Editing a minibinder against a DinB-like domain-containing protein

The target is a DinB-like domain-containing protein from Bacteroidota.

Target sequence: MKRHVITKNEYHDYYNTYLEKVPDSISLHEGFKTGKDEVLQFFRSIPIEKQNFAYAEGKWTIKEVFQHLIDTERIFLYRCFRLGRKDNSALAGFNQDDYIMTSNANSKSITLLLEEFTTTRDSFMVLLKTLNETDLEFIGTASNAPISPRALAFINLGHYLWHIDIVKERYL

Starting binder sequence: MSTINVYEAKSVSEYLEAFAQLAPDGQPSEAQGRAIIEADPRLRRLGRKLDRGEITDAELREFDRLFIRGYFERVRV

Modelled complex:
């Protein structure tokens, strides 16, 4: 499955910025697998003196950006799970700044953050293997907007690509 | 689709509240959201139309597209 199968009624236009980062040629499963290695390699390579660096006041540190990727993936995994069960409940949004403030990301080792990401990504990949085409196409509600499991999964790929590009451009 | 979204907003305040619920990566504060609108003459005009109940569906979609662009340019980066 490639991202061009996603229709406009499966997500809000806000997410176009993330979806546009995902190559048209990559499949969902291939993107999750190769993206796992890319994220792990990238954040493992961050010099120790940069791990708690922020390029301006009020901006996240590199560890906090990584924590945000993990947090978002946990929420998107949860949403994919519920929607994959055809659950019509209105799924709540979350406040990413509040989550970073309570995460203590800056006091975690990079090794712990890599472990958090690995286990979260592995769980998400296993979940996606269990979902059939009609499960992946189901349109429910999260953050008061329509969303499908397949849109969430591709947005998750675009999300890490976008943030890694920002870290390369502004932090390194 | 039977969902509440930004296209059901009847004021700039309602729009900003709905947008904040959609943006898991960073919710603009109301002050940040209004700064985005004030920085763009077209957003200012469309925002006034929204608050007066004079905005068309097409214009609200234009407002949303312009606001998303401003958010990524001014807040997310």
């Amino acid at each position: 499955m490639k991202r061009h199968v996603i229709t406009k009624n499966e997500y809000h236009d806000y997410y176009n910025t993330y979806l546009e980062k995902v190559p048209d040629s990559i499949s969902l499963h291939e993107g999750f697998k190769t993206g796992k290695d890319e994220v792990l390699q990238f954040f493992r390579s961050i010099p120790i003196e940069k791990q708690n660096f922020a390029y301006a006041e009020g901006k996240w540190t590199i560890k906090e950006v990584f924590q945000h990727l993990i947090d978002t993936e946990r929420i998107f995994l949860y949403r994919c799970f519920r929607l994959g069960r055809k659950d019509n409940s209105a799924l709540a949004g979350f406040n990413q700044d509040d989550y970073i403030m309570t995460s203590n990301a800056n006091s975690k080792s990079i090794t712990l953050l890599l472990e958090e990401f690995t286990t979260t990504r592995d769980s998400f990949m296993v979940l996606l293997k269990t979902l059939n085409e009609t499960d992946l196409e189901f349109i429910g509600t999260a953050s008061n907007a329509p969303i499908s499991p397949r849109a969430l999964a591709f947005i998750n790929l675009g999300h890490y690509l976008w943030h890694i590009d920002i870290v390369k451009e502004r932090y390194l | 689709m039977s969902t509440i979204n930004v296209y059901e907003a009847k004021s700039v305040s309602e729009y900003l509240e709905a947008f904040a619920q959609l943006a898991p990566d960073g919710q603009p504060s109301e002050a940040q959201g209004r700064a985005i609108i004030e920085a763009d003459p077209r957003l200012r005009r469309l925002g006034r139309k929204l608050d007066r109940g004079e905005i068309t569906d097409a214009e609200l979609r234009e407002f949303d597209r312009l606001f998303i662009r401003g958010y990524f340019e001014r807040v997310r980066v």

All structures and binding outcomes here are computed predictions, and none comes from an experiment.

Step 1 evaluates T3N, which is predicted neither to help nor to hurt binding. This binder loop position only grazes target N144, whether it holds threonine or asparagine, so swapping one small polar side chain for another changes little. Elsewhere, binder V77 comes to rest against target W60, with no evident benefit. The starting design remains the best design so far.

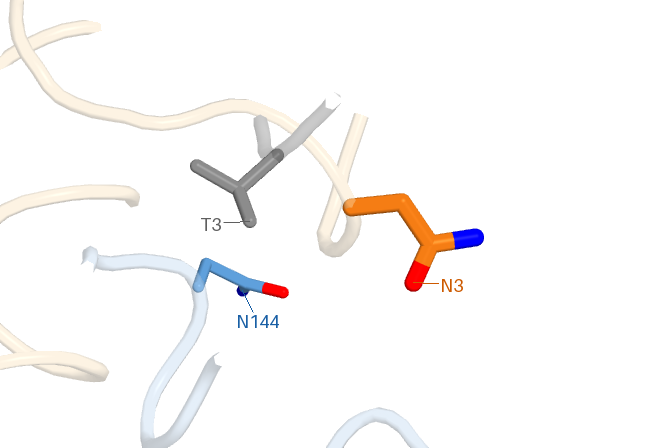
T3N beside target N144, with the old binder laid onto the new pose, the old side chain in gray, the new one in orange and the target in blue. In every panel, a dashed line is a polar contact in that particular model; a bond that most other predictions lack is treated as absent in the text.

In step 2, the L22P+F72L+V77I variant's predicted grip on the target is looser than before. In the starting binder, L22 in helix 1 lies against target H12 and A145, and F72 in helix 4 sits among target Y14, T17, Y18 and W162. The binder's terminal V77 touches target W162 and hydrogen-bonds through its backbone to target Y55 and K59. The variant cannot be placed reliably, so its contacts are unknown. Proline may disturb the helix, and leucine may fill an aromatic patch less well than phenylalanine, but no single edit can be blamed. All are dropped.

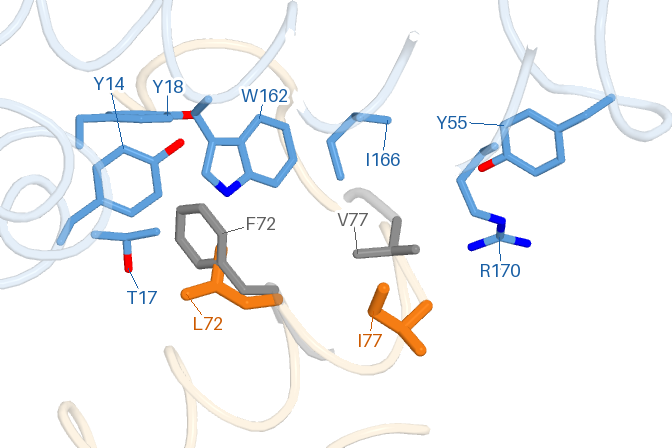
V77I and F72L, with the variant laid onto the earlier pose, near target Y14, Y18, Y55 and W162.

Step 3 takes a quick look at Y7K, which seems binding-neutral in the model. The binder's loop tyrosine brushes target H12 and D13, while lysine brushes only D13. A positive charge near an aspartate could form a salt bridge, but none appears here, and the edit is not kept.

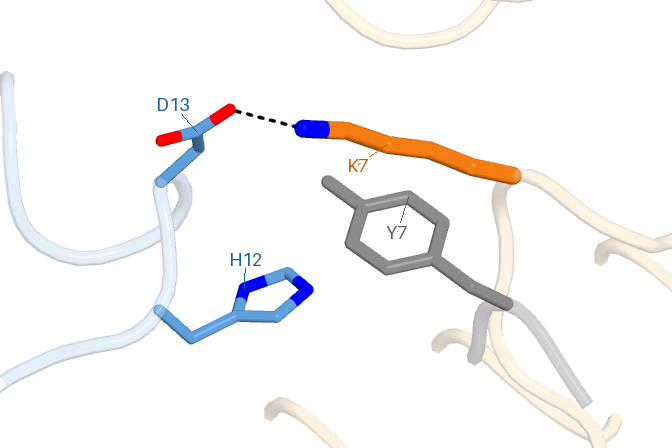
Y7K beside target H12 and D13.

With D25L+I68T in step 4, the binder's predicted hold on the target loosens. Binder D25, in the loop after helix 1, starts out hydrogen-bonded to target Y18, H68 and H159, while binder I68 in helix 4 leans on target D13 and Y14. No dependable bound structure emerges for the variant. Leucine cannot make aspartate's side-chain hydrogen bonds, and threonine offers less nonpolar surface than isoleucine. Either could matter, and neither edit is carried forward.

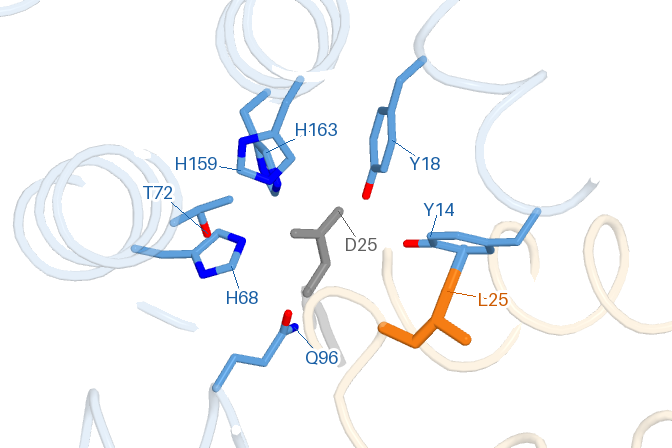
D25L among target Y14, Y18, H68, Q96, H159 and H163.

Step 5 assesses V77M, which neither improves nor weakens computed binding. The binder's terminal residue gives up its contact with target W162 and its backbone hydrogen bonds to target Y55 and K59, and its backbone bonds to target R170 instead. The tail seems to have more than one comparable way to settle. V77 stays.

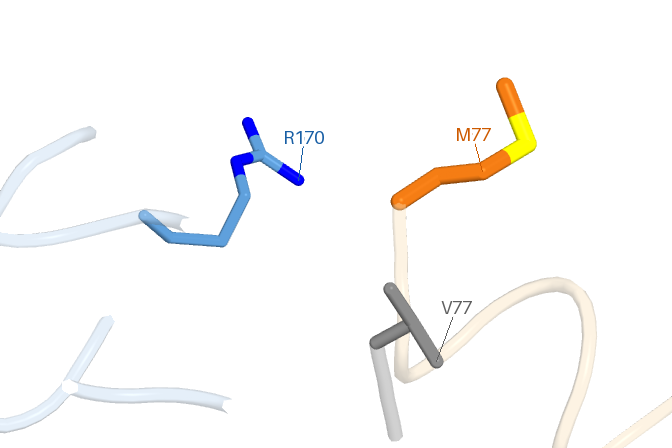
V77M near target R170, with the old binder laid onto the new pose.

In step 6, the L22F variant's modelled grip is no tighter or looser than before. The larger ring keeps leucine's contacts with target H12 and A145 and also reaches target Y14 and Y15, adding a backbone hydrogen bond to Y14. Meanwhile, binder P24 loses its contact with target Y15, so the gain may be partly a trade between neighbors. L22 is retained.

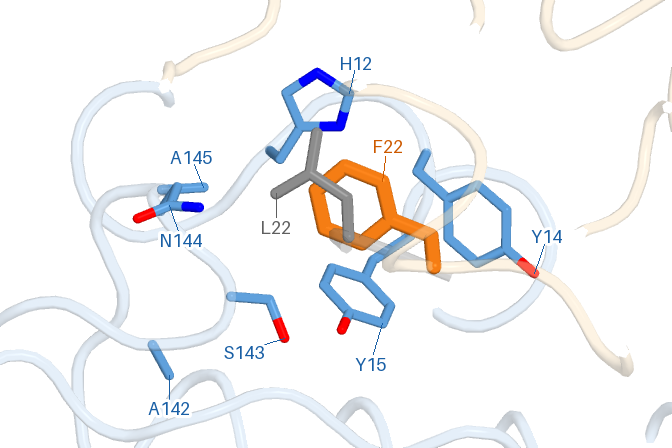
L22F beside target H12, Y14, Y15 and A145.

Step 7 checks D25F, which appears to leave predicted binding about where it was. The aspartate's hydrogen bonds to target Y18, H68 and H159 disappear, along with its backbone bond to target Q96, and phenylalanine lies against target Y14 instead. Polar groups must shed water to bond at an interface, so this network may be worth less than it looks, or the aromatic contact may compensate. Losing D25 is therefore not a sufficient explanation for step 4. The edit is not adopted.

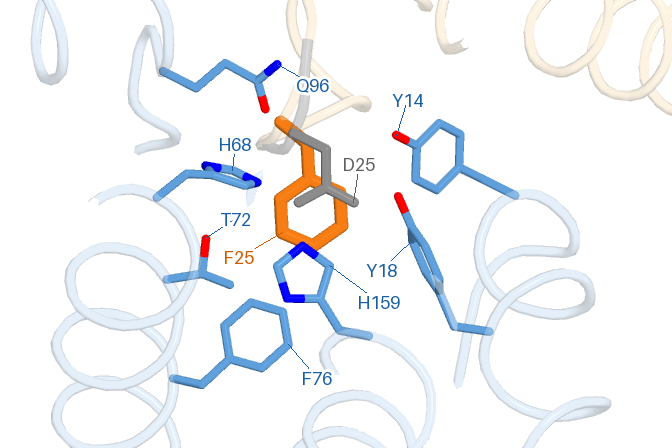
D25F among target Y14, Y18, H68, Q96 and H159.

With Q27I in step 8, the binder's computed hold is essentially unchanged. The loop glutamine only skims target N95, whereas isoleucine settles against it. Binder D25 gains a hydrogen bond to target H163, and the backbone of binder V77 exchanges target K59 for R170. These rearrangements bring no clear advantage, so the starting design is still the best design so far.

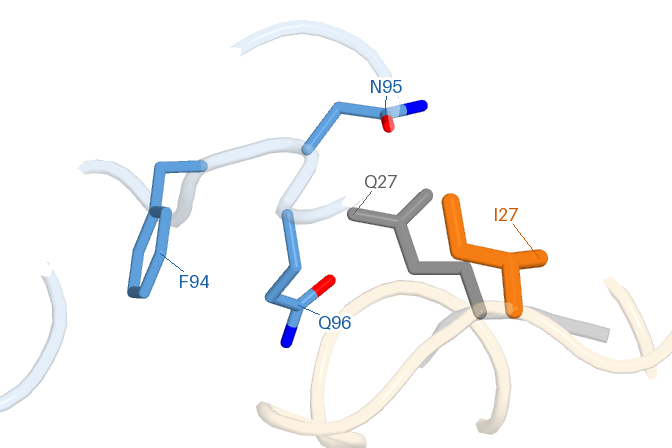
Q27I beside target F94, N95 and Q96.

Step 9 evaluates I4L+P24D+D64E, which is predicted to help binding. The largest change in contacts is at binder loop position 24, where proline rests against target Y14, Y15 and F94. Aspartate keeps the F94 contact, forms a salt bridge with target R79, and hydrogen-bonds to target S143 and the backbone of F94. Its own backbone, which has the amide hydrogen that proline lacks, pairs with that of target Q96.

Binder position 4 only grazes target N144 before and after. In helix 4, binder E64 keeps the hydrogen bond to target H12 without the aspartate's close approach to the like-charged target D13. Binder Q27 also gains a hydrogen bond to target D97, while binder V77 loses its bond to target K59. Position 24 is a tempting explanation, but this step does not isolate it. All three edits enter the best design so far.

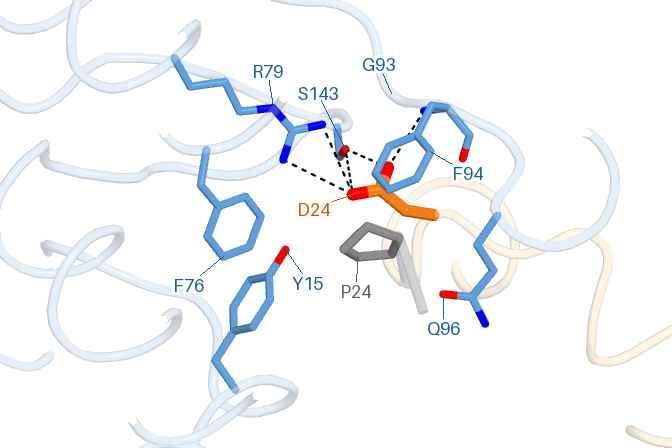
P24D among target Y15, F76, R79, F94, Q96 and S143.

In step 10, the L22A+E64K+F72Y variant's predicted grip is far looser than before. Going in, binder L22 touches target H12, binder E64 hydrogen-bonds to that histidine, and binder F72 nestles among target Y14, T17, Y18 and W162. The model finds no convincing placement for the variant. Alanine removes nonpolar bulk, lysine reverses a charge, and tyrosine adds a hydroxyl that needs both room and a partner. Any of these could contribute, and all are discarded.

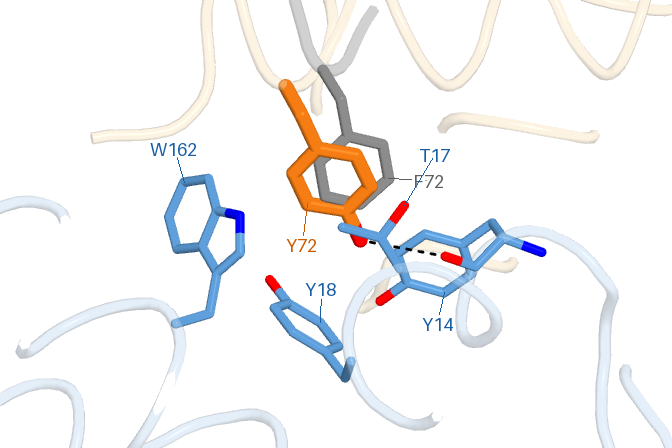
F72Y among target Y14, T17, Y18 and W162.

Step 11 takes a pass at F19W+R76T, which seems to hurt predicted binding severely. Binder F19 in helix 1 normally rests on target Y14. Binder R76 in the tail hydrogen-bonds to target Y18, H68 and H163 and lies along target W162. The variant's position is too uncertain to give new contacts. Tryptophan may be too bulky, and threonine is probably too short to replace arginine's reach, but their effects cannot be separated. Neither is kept.

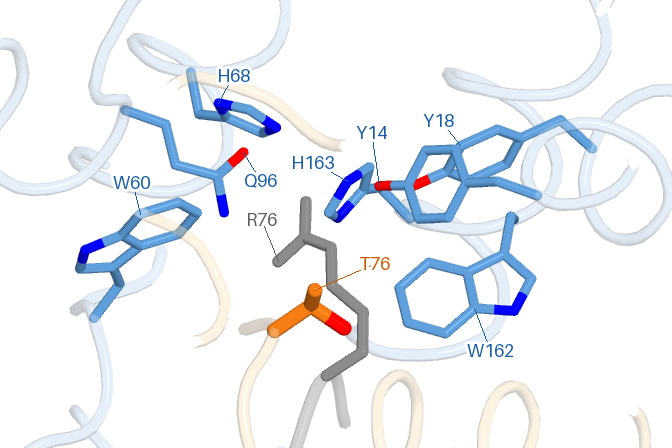
R76T near target Y18, W60, H68, W162 and H163.

With D24I in step 12, the binder's predicted hold tightens greatly. Position 24 gives up the salt bridge to target R79 and the bonds to target F94, Q96 and S143. The binder shifts, and isoleucine tucks against target Y14, Y18, F76 and H159, with backbone hydrogen bonds to target Y14 and H68. A branched nonpolar side chain plausibly suits this ring-lined pocket because it covers the rings without the cost of burying a charge.

The neighbors adjust too. Binder L22 now touches target Y15, the backbone of binder A23 bonds to target Q96, and binder D25 bonds to target Y18 while leaving Q96. Hydrogen bonds from binder Q21 to target N144 and from binder Q27 to target D97 are lost. Because this edit stands alone, the gain belongs to it, including the shift it causes. I24 joins the best design so far.

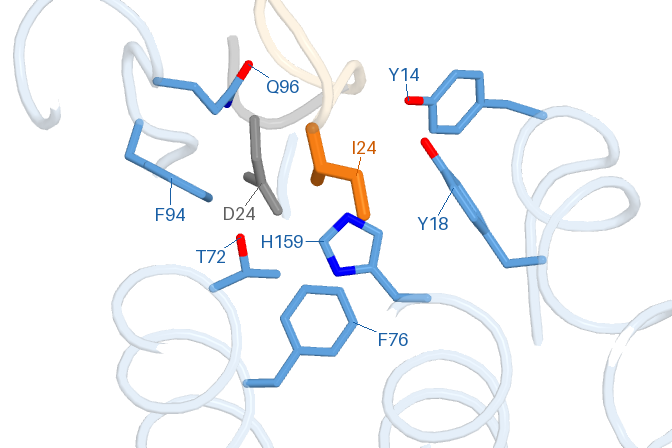
D24I among target Y14, Y18, F76, F94, Q96 and H159, with the old binder laid onto the new pose.

Step 13 tests E64D, which is computed to help binding. Both acids hydrogen-bond to target H12, and aspartate is simply shorter. Elsewhere, binder D25 gains contact with target W162, binder V77 leaves target I166, and backbone bonds from binder Q27 and V75 to target Q96 and K59, respectively, are lost. These contacts do not clearly explain the gain. The edit is kept, restoring the starting residue and showing that part of a successful combination can later be worth undoing.

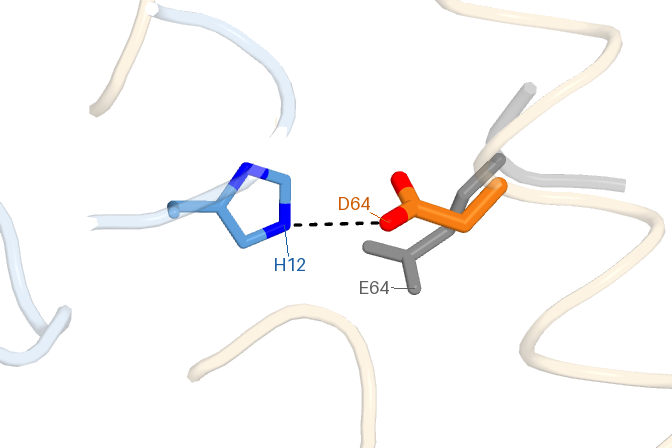
E64D beside target H12.

In step 14, the L4I+Q32E variant's predicted grip is tighter than before. Binder position 4 returns to isoleucine and still only brushes target N144. Binder position 32, in helix 2, makes no lasting contact with the target as either glutamine or glutamate. The contacts offer no explanation, although an effect on the binder's own fold or charge is possible. Both edits pass into the best design so far, with the credit unassigned.

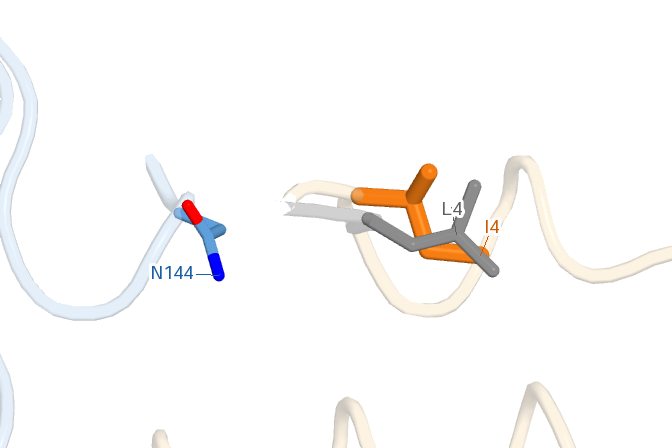
L4I beside target N144.

Step 15 looks at D64E+I68K, which seems to weaken modelled binding sharply. Binder position 64 loses its hydrogen bond to target H12 and finds no steady replacement. Where binder I68 lay against target D13 and Y14, lysine keeps the Y14 contact, forms a salt bridge with D13, and hydrogen-bonds to target T17 and the backbones of D13 and Y14. Binder Q21 gains a bond to target N144 as binder N5 loses one, and binder L22 exchanges its packing against target Y15 for a backbone bond.

The new polar contacts may not repay the cost of putting a charge where a nonpolar side chain sat. However, step 13 already favors aspartate over glutamate at position 64, so lysine cannot take all the blame. Both edits are dropped.

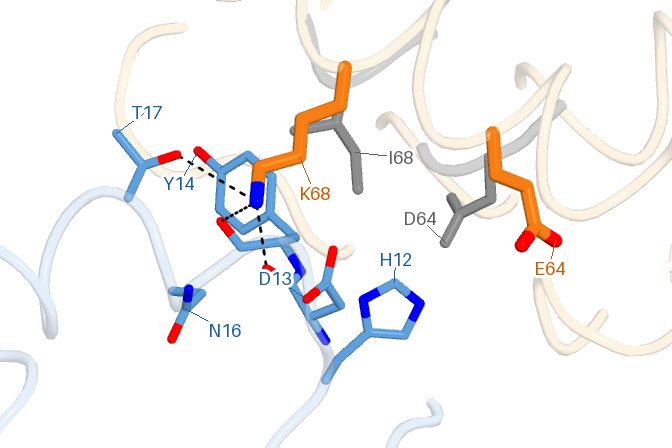
I68K and D64E near target H12, D13, Y14, N16 and T17.

The best design overall is the one from step 14, which has a confidently modelled interface and is predicted to bind far better than the start. Since positions 4 and 64 return to their original residues, its net edits are just P24I+Q32E.

Final binder sequence: MSTINVYEAKSVSEYLEAFAQLAIDGQPSEAEGRAIIEADPRLRRLGRKLDRGEITDAELREFDRLFIRGYFERVRV

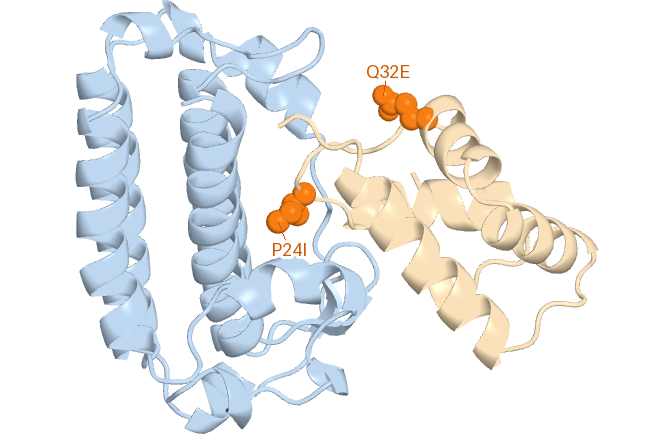
The whole final complex, with the target in pale blue, the binder in pale orange and the side chains that differ from the start as orange spheres.

The predictions favor a binder that covers the target's aromatic surface with nonpolar side chains. The clearest evidence is for isoleucine at binder position 24, which in the final design sits among target Y14, Y15, Y18, F76 and H159. Binder F19, L22, A23, I68, Y71 and F72 gather around target Y14, with F72 also reaching target Y18 and W162. Binder position 22 accepts phenylalanine about as well as leucine.

Around this core, the predictions favor aspartate over glutamate at binder position 64, facing target H12. Binder D25 bonds to target Y18, H68, H159 and H163, although phenylalanine is tolerated there in the starting design. In the tail, binder R76 ends up against target W60 and salt-bridged to target D97, while the backbones of binder V75 and V77 add hydrogen bonds. Binder I4 and E32 are favored as a pair for unclear reasons, and the single edits at binder positions 3, 7, 27 and 77 make little difference.

The predictions argue against proline or alanine at binder position 22, threonine or lysine at 68, lysine at 64, and the replacements tried for F19, F72 and R76, though each warning comes from combined edits. They also argue against choosing a side chain just because it adds a salt bridge or hydrogen bonds, since the largest predicted gain comes from trading a charged residue for a nonpolar one that fits.